The target was a NusG-like N-terminal domain-containing protein from the PVC group of bacteria, and the sequence used may be one domain of it. Its site was a patch of aromatic and aliphatic side chains on strands, helices and loops, bordered by charged residues.

Target sequence: MTGTREEDWYWICARTRPRWEKKLAHWLHQRRQRYFLPVFRRETRSGRKRRISELPLFPGFVFVAGDCSKAELSATGCVAYVLRPRGQTETKQLHRELCGIWSGLTSGLYVTPVQNLAAGETCRIVEGPLKGQKARFERLGRQGRVMLQVEMMGGGIAVELPLDEVAPCE

Starting design, a helical minibinder of 84 residues: DEELLNEIANLLFFMLLMGFSPEEIMREIVENGDYIKEARKFWKRYKEDPEWYPESWRKKFEENEEEFDKALEKYLKEFEEKQQ

Here is the predicted structure of the unmutated complex.
């Protein structure tokens, strides 16, 4: 993005009506607005087939570029209200937090693998935006990844993280 | 109603990150759904085992714990008075 206002790079928060996060994200995408809706994959069983769904990491929250007008957001019918950082310091704090989430879940850190946990056992996330948080081990996934259940997100949201981002609780 | 408690947790964290005070956050919870009892339930659960939340979240909650306690007590009292 060339030479416009530096404030075009800052984020605001659109508080959505429940279950309308993806609809708002779709609308923003079609209008070429910058947005961030972090999601995680959850596998559920329906009859004979396993279903994979993407669930919002932060239900009710979609982050939008600060130059998107409140009037346009309201016209979508998806947005309950908009929250803006209260100052320059808070604008930078939100940006750093979202950049950390955006950078994803993989790191170059070497940690103790979660190789001997039984399903349901508590473990700790040691890297990334969920660093320091307890989670419940669900199973090993593909390609050195692990499926965890995260309590703060309704207890039923499974997240998939690199195995080296998780350690047993001490 | 775990979805609602999770939404309250997100609201508390992101509004603190954006510079809102606990008083302003509790007012928001009351004015946008009157979920003050659910906020009490979440805050009690958090205090019982903070390690179920990321370090960045705990830092914000710890920095504001006393003010959250005061705001929660204030709005719970106001909620009870409205029910009379």

All structures and binding outcomes here were predicted by computer from a model's rating of the interface, and none was measured.

The first mutant carried F14L in helix 1 of the binder, where Phe14 lay against the target's Phe58, Phe61, Phe63 and Leu94. It ranked worse than the starting design. Leu14 kept the three phenylalanines but no longer reached Leu94, and the pose shifted, breaking the salt bridge from binder Asp49 to target Lys134. Leucine probably fitted this hydrophobic patch less well.

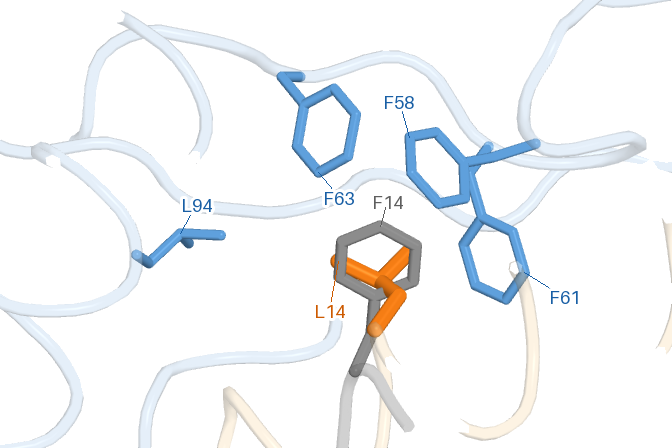
F14L beside target Phe58, Phe61, Phe63 and Leu94, with the old side chain gray, the new one orange and target residues blue. The close-ups each come from a single predicted structure, whose polar contacts are dashed; only those that persist from model to model count as bonds in the text.

M18E replaced a helix 1 methionine that touched target Cys13, Leu83, Arg84, Pro85 and Leu94 and shared a backbone hydrogen bond with Arg86. The modelled interaction got far weaker. The mutant could not be placed reliably, so its contacts were unknown, but burying a carboxylate among largely nonpolar groups was a likely cost.

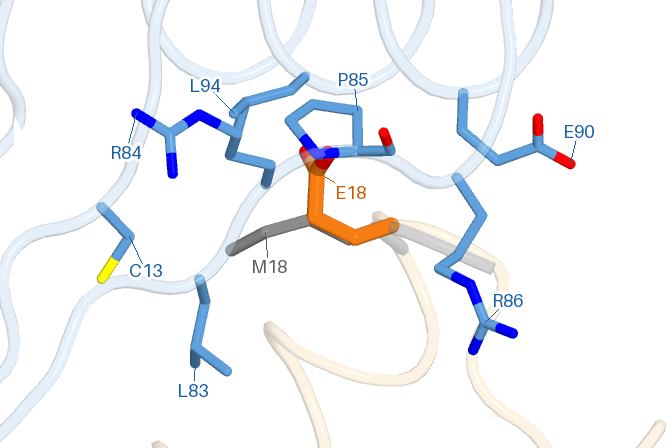
M18E laid onto the earlier design's pose, near target Cys13, Leu83, Pro85, Arg86 and Leu94.

F13L changed a helix 1 residue whose ring rested on target Glu97. This mutant was inferior to the start by the score. Leu13 found no lasting partner, and the salt bridge from binder Glu51 to target Arg124 disappeared. The shorter side chain apparently could not span the gap.

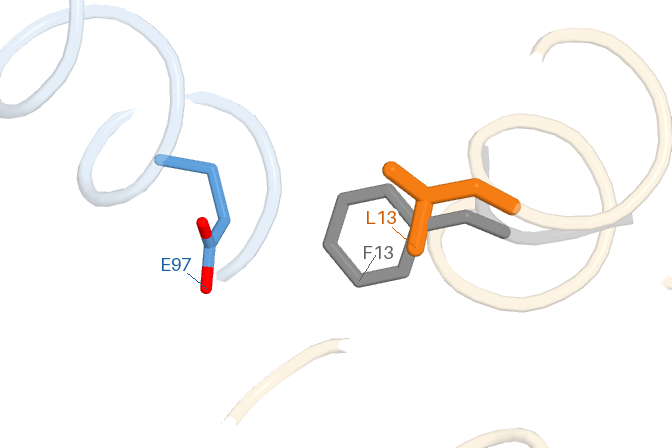
F13L beside target Glu97.

In the loop after helix 1, F20Y added a hydroxyl to a ring that contacted target Leu83 and Arg86. The swap was predicted to improve binding greatly, and the mutant became the best design so far. Tyr20 retained both contacts and formed a hydrogen bond to the backbone of target Arg84. The pose shifted, and binder Glu7 and Asp49 lost their salt bridges. The gain plausibly came from satisfying a backbone polar group while preserving the ring's packing.

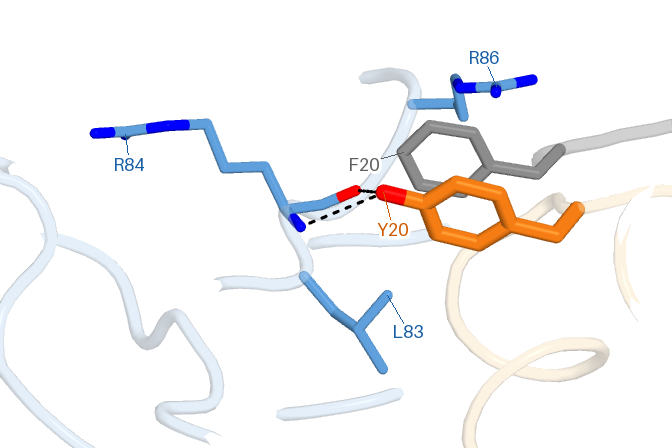
F20Y with target Leu83, Arg84 and Arg86.

N10Q/L17K/Y35E was built on that design. In helix 1, Asn10 had touched target Phe58 and Phe61, and Leu17 had touched Gln93, Leu94 and Glu97; Tyr35 in helix 3 had no consistent partner. The mutant ranked better, and all three swaps were carried forward with Tyr20.

In a shifted pose, Gln10 met target Met153 and hydrogen-bonded to its backbone, while Lys17 lay against target Met152. Glu35 formed a salt bridge with target Arg15 and both hydrogen-bonded to and leaned on Tyr81. Binder Phe13 moved from Glu97 onto the two target methionines. The new polar pairings may have helped, but no single swap could be credited.

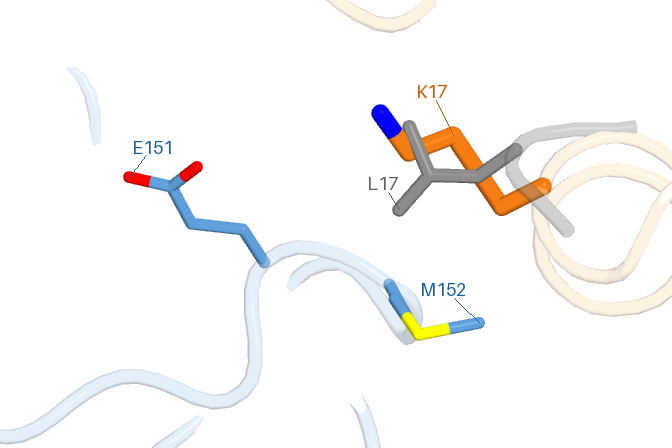
L17K near target Glu151 and Met152, with the old binder laid onto the new pose.

F13Y/G19D/E24W came next. Phe13 now contacted target Met152, Met153 and Gly154, loop residue Gly19 only grazed Arg86 and Glu90, and Glu24 in helix 2 formed a salt bridge with Arg86. By the score, the mutant was far inferior to the best design so far. Tyr13 hydrogen-bonded to target Glu151 but left the methionines, Asp19 touched Arg86 while sitting near the like charge of Glu90, and Trp24 traded the salt bridge for contact with Leu83. Lost packing, repulsion and the missing ion pair could each have contributed.

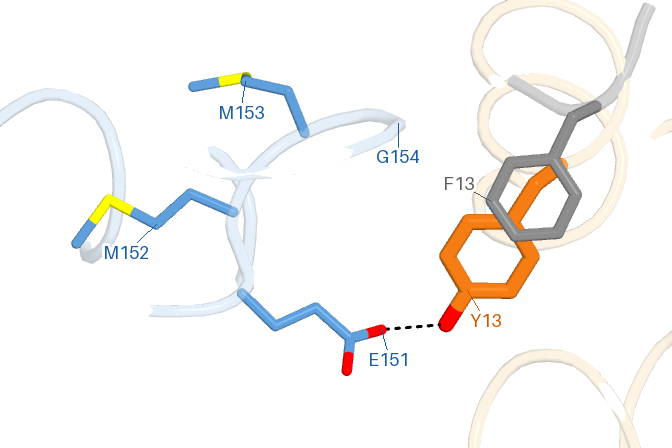
F13Y with target Glu151, Met152, Met153 and Gly154.

Y20M exchanged the loop tyrosine, which lay on target Leu83 and Arg86 and bonded to the Arg84 backbone. Predicted binding was greatly impaired. Met20 kept only Leu83, and binder Phe14 lost contact with target Phe63. Together with F20Y, this suggested that the position benefited from both a flat ring against the arginine and a hydroxyl for the backbone.

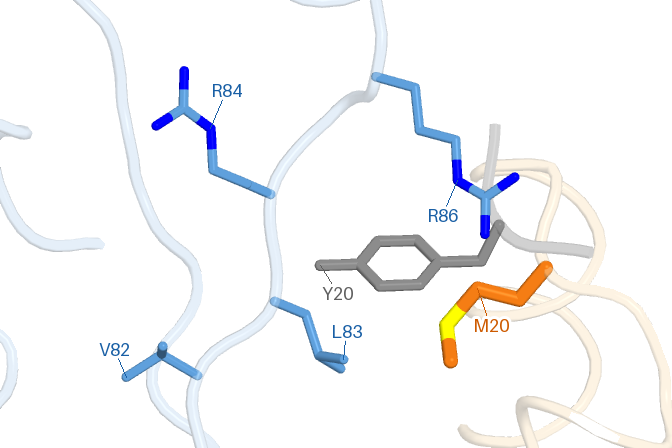
Y20M with target Val82, Leu83, Arg84 and Arg86.

With E24Y, the glutamate paired with target Arg86 was changed on its own. The mutant ranked worse. Tyr24 made no stable contact, and as the pose moved, binder Gln10 lost its hydrogen bond to target Met153, though it gained contact with Gly154 and Gly155. A negative charge seemed to suit this spot better than an aromatic ring.

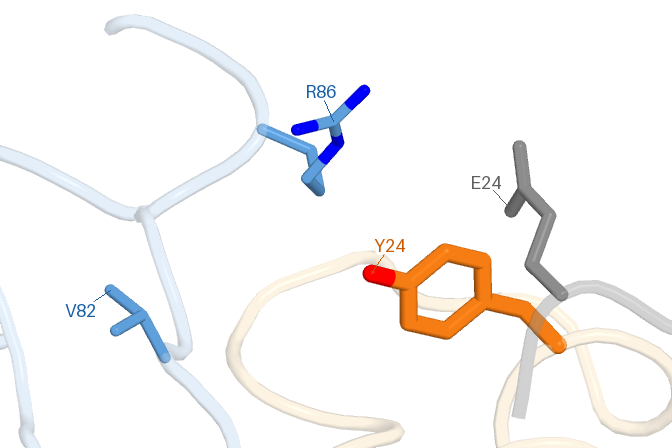
E24Y near target Val82 and Arg86.

L11W enlarged a helix 1 side chain that sat against target Arg15 and Phe61. The modelled interaction became much weaker. Trp11 kept both partners and reached Tyr81, but binder Glu35 stopped packing against that tyrosine, while Phe13 lost target Met152 and Phe14 lost target Phe63. The bulky indole probably gained its contact by displacing its neighbours.

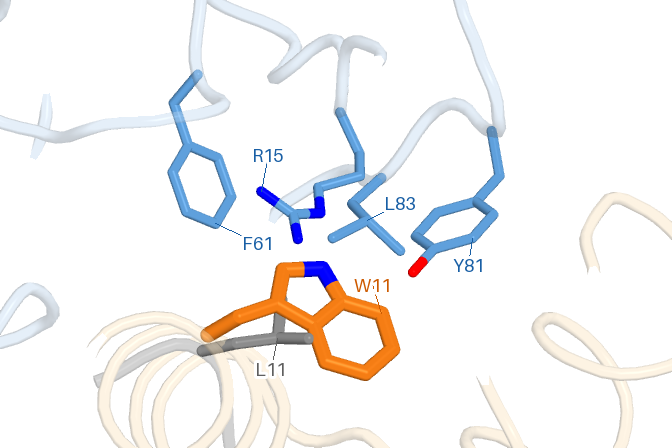
L11W among target Arg15, Phe61, Tyr81 and Leu83.

L11I replaced the same leucine, against target Arg15 and Phe61, with its isomer. It ranked far worse than the best design so far. Ile11 had the same partners, and binder Ile29 gained target Tyr81, while Glu7 lost target Pro59 and Phe14 lost target Phe63. These modest changes did not explain so large a drop. With tryptophan also disfavored, the position appeared sensitive to shape as well as size.

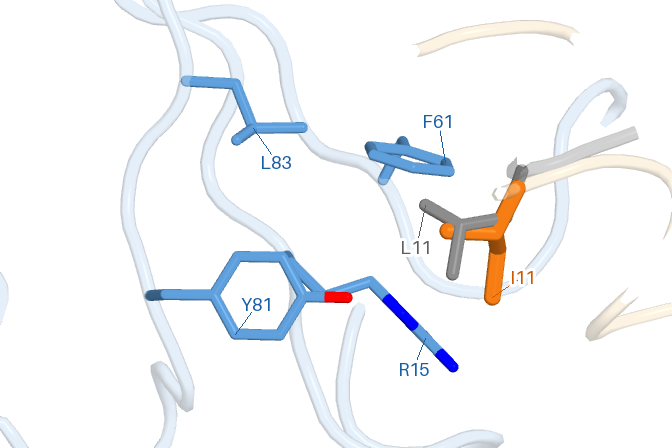
L11I among target Arg15, Phe61, Tyr81 and Leu83.

F13T put a small polar residue in place of the ring covering target Met152, Met153 and Gly154. The swap was predicted to impair binding. Thr13 touched only Gly154. As with leucine earlier, a smaller side chain seemed to lack the necessary reach.

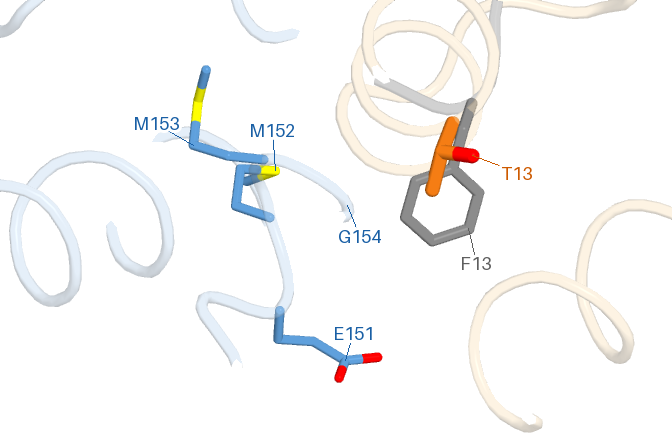
F13T with target Glu151, Met152, Met153 and Gly154.

G19W gave a side chain to the loop glycine that brushed target Arg86 and Glu90. The result was far inferior by the score. Trp19 lay against both, but binder Phe14 lost target Phe63 and Leu94, and Phe13 lost target Met153. Bulk at the rim may have pried helix 1 from its seat, or the loop may have needed glycine's backbone freedom.

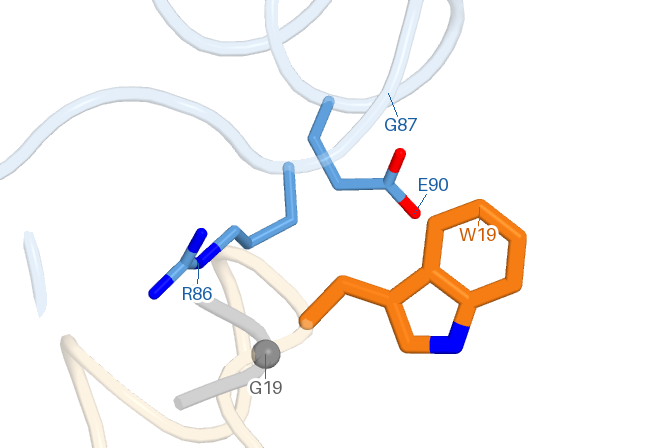
G19W beside target Arg86, Gly87 and Glu90.

F14T altered the helix 1 phenylalanine that by now contacted target Cys13, Phe61, Phe63, Leu94, Met152 and Met153. Predicted binding was essentially unchanged, and Phe14 was retained. Thr14 kept Phe61 and both methionines and added a hydrogen bond to the Met152 backbone, while binder Glu7 gained a salt bridge with target Arg19. These polar contacts may have offset the lost packing, a compensation that leucine had not supplied in the starting design.

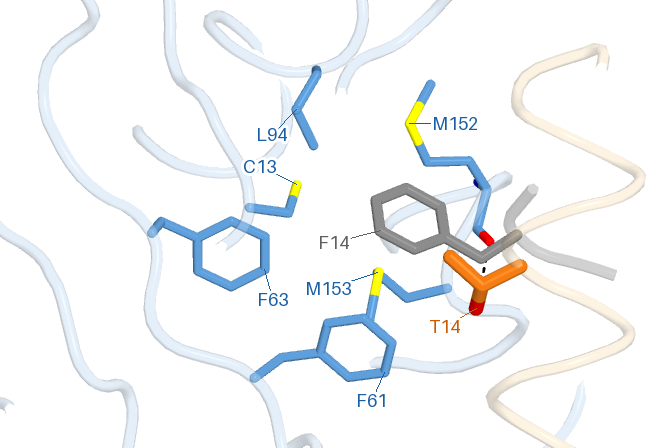
F14T among target Cys13, Phe61, Phe63, Leu94, Met152 and Met153.

M18Y replaced the methionine then resting on target Leu83, Arg84, Pro85 and Met152, with its backbone bonded to Arg86. The modelled interaction got weaker. Tyr18 preserved the backbone bond but lay against target Glu90, Gln93 and Leu94 and hydrogen-bonded to Glu97. Binder Phe13 lost both target methionines. Considered alongside M18E, this suggested that the original niche preferred a flexible, nonpolar chain.

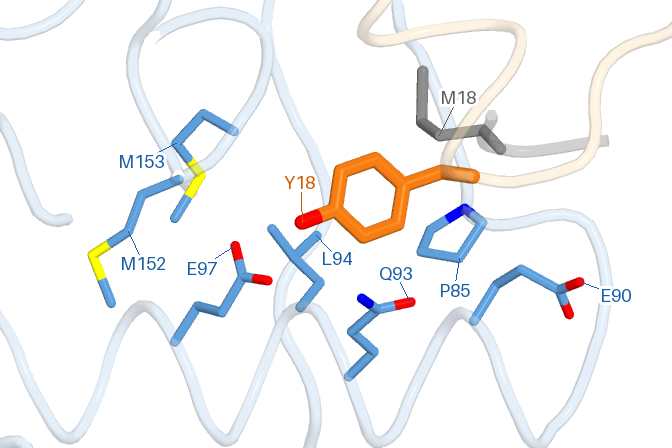
M18Y with target Pro85, Glu90, Gln93, Leu94, Glu97 and Met152.

F14L/K17L/Y20F changed Phe14 on the target's hydrophobic patch, Lys17 on target Met152, and Tyr20 at target Leu83, Arg84 and Arg86. This mutant ranked far worse. In a shifted pose, Leu14 touched only target Cys13 and Phe61, Leu17 moved to Gln93, and Phe20 kept its packing without the bond to Arg84. The drop agreed with the earlier single swaps at positions 14 and 20, although the share of each change was unresolved.

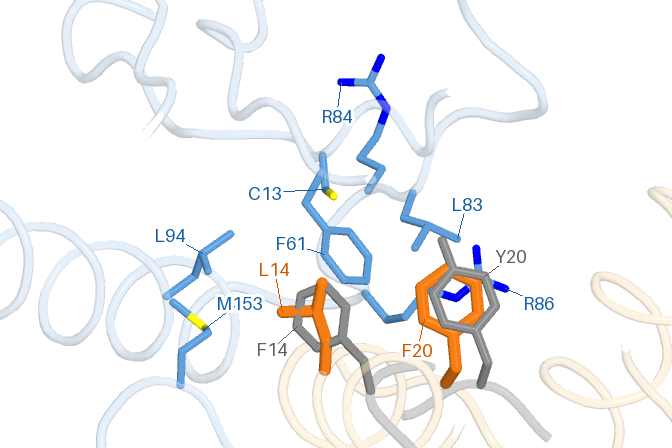
F14L and Y20F with target Cys13, Phe61, Leu83, Arg84, Arg86, Leu94 and Met153.

The best design overall was N10Q/L17K/F20Y/Y35E. It ranked far better than the start, and its interface was predicted with confidence.

Final sequence: DEELLNEIAQLLFFMLKMGYSPEEIMREIVENGDEIKEARKFWKRYKEDPEWYPESWRKKFEENEEEFDKALEKYLKEFEEKQQ

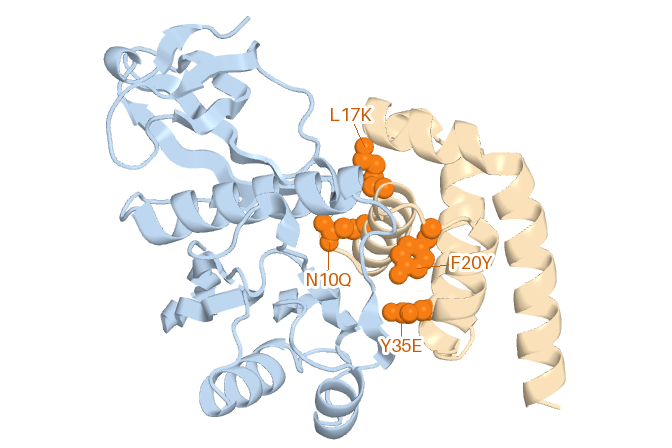
The whole final complex, with the target pale blue, the binder pale orange and the side chains that differ from the start as orange spheres.

For this target, the predictions favored a binder whose first helix presented a closely fitted nonpolar face: leucine at 11 against target Arg15 and Phe61, phenylalanine at 13 over Met152 and Met153, and flexible methionine at 18 beside Leu83 and Pro85. Binder Phe14 covered the central aromatic patch, though a threonine with a backbone hydrogen bond did about as well.

Around that face, they favored matched polar groups. The clearest was the binder's Tyr20, bonded to the backbone of target Arg84, with Glu24 nearby paired to target Arg86. Binder Gln10, Lys17 and Glu35, which engaged the target's methionines, Arg15 and Tyr81, were supported only as a set.

The predictions disfavored tryptophan or isoleucine at binder position 11, smaller residues at 13, leucine at 14, glutamate or tyrosine at 18, bulk at 19, and loss of the tyrosine at 20 or the acid at 24. Large aromatic swaps at 11, 18 and 19 all made new contacts, yet each disturbed the existing packing of helix 1 and ranked lower.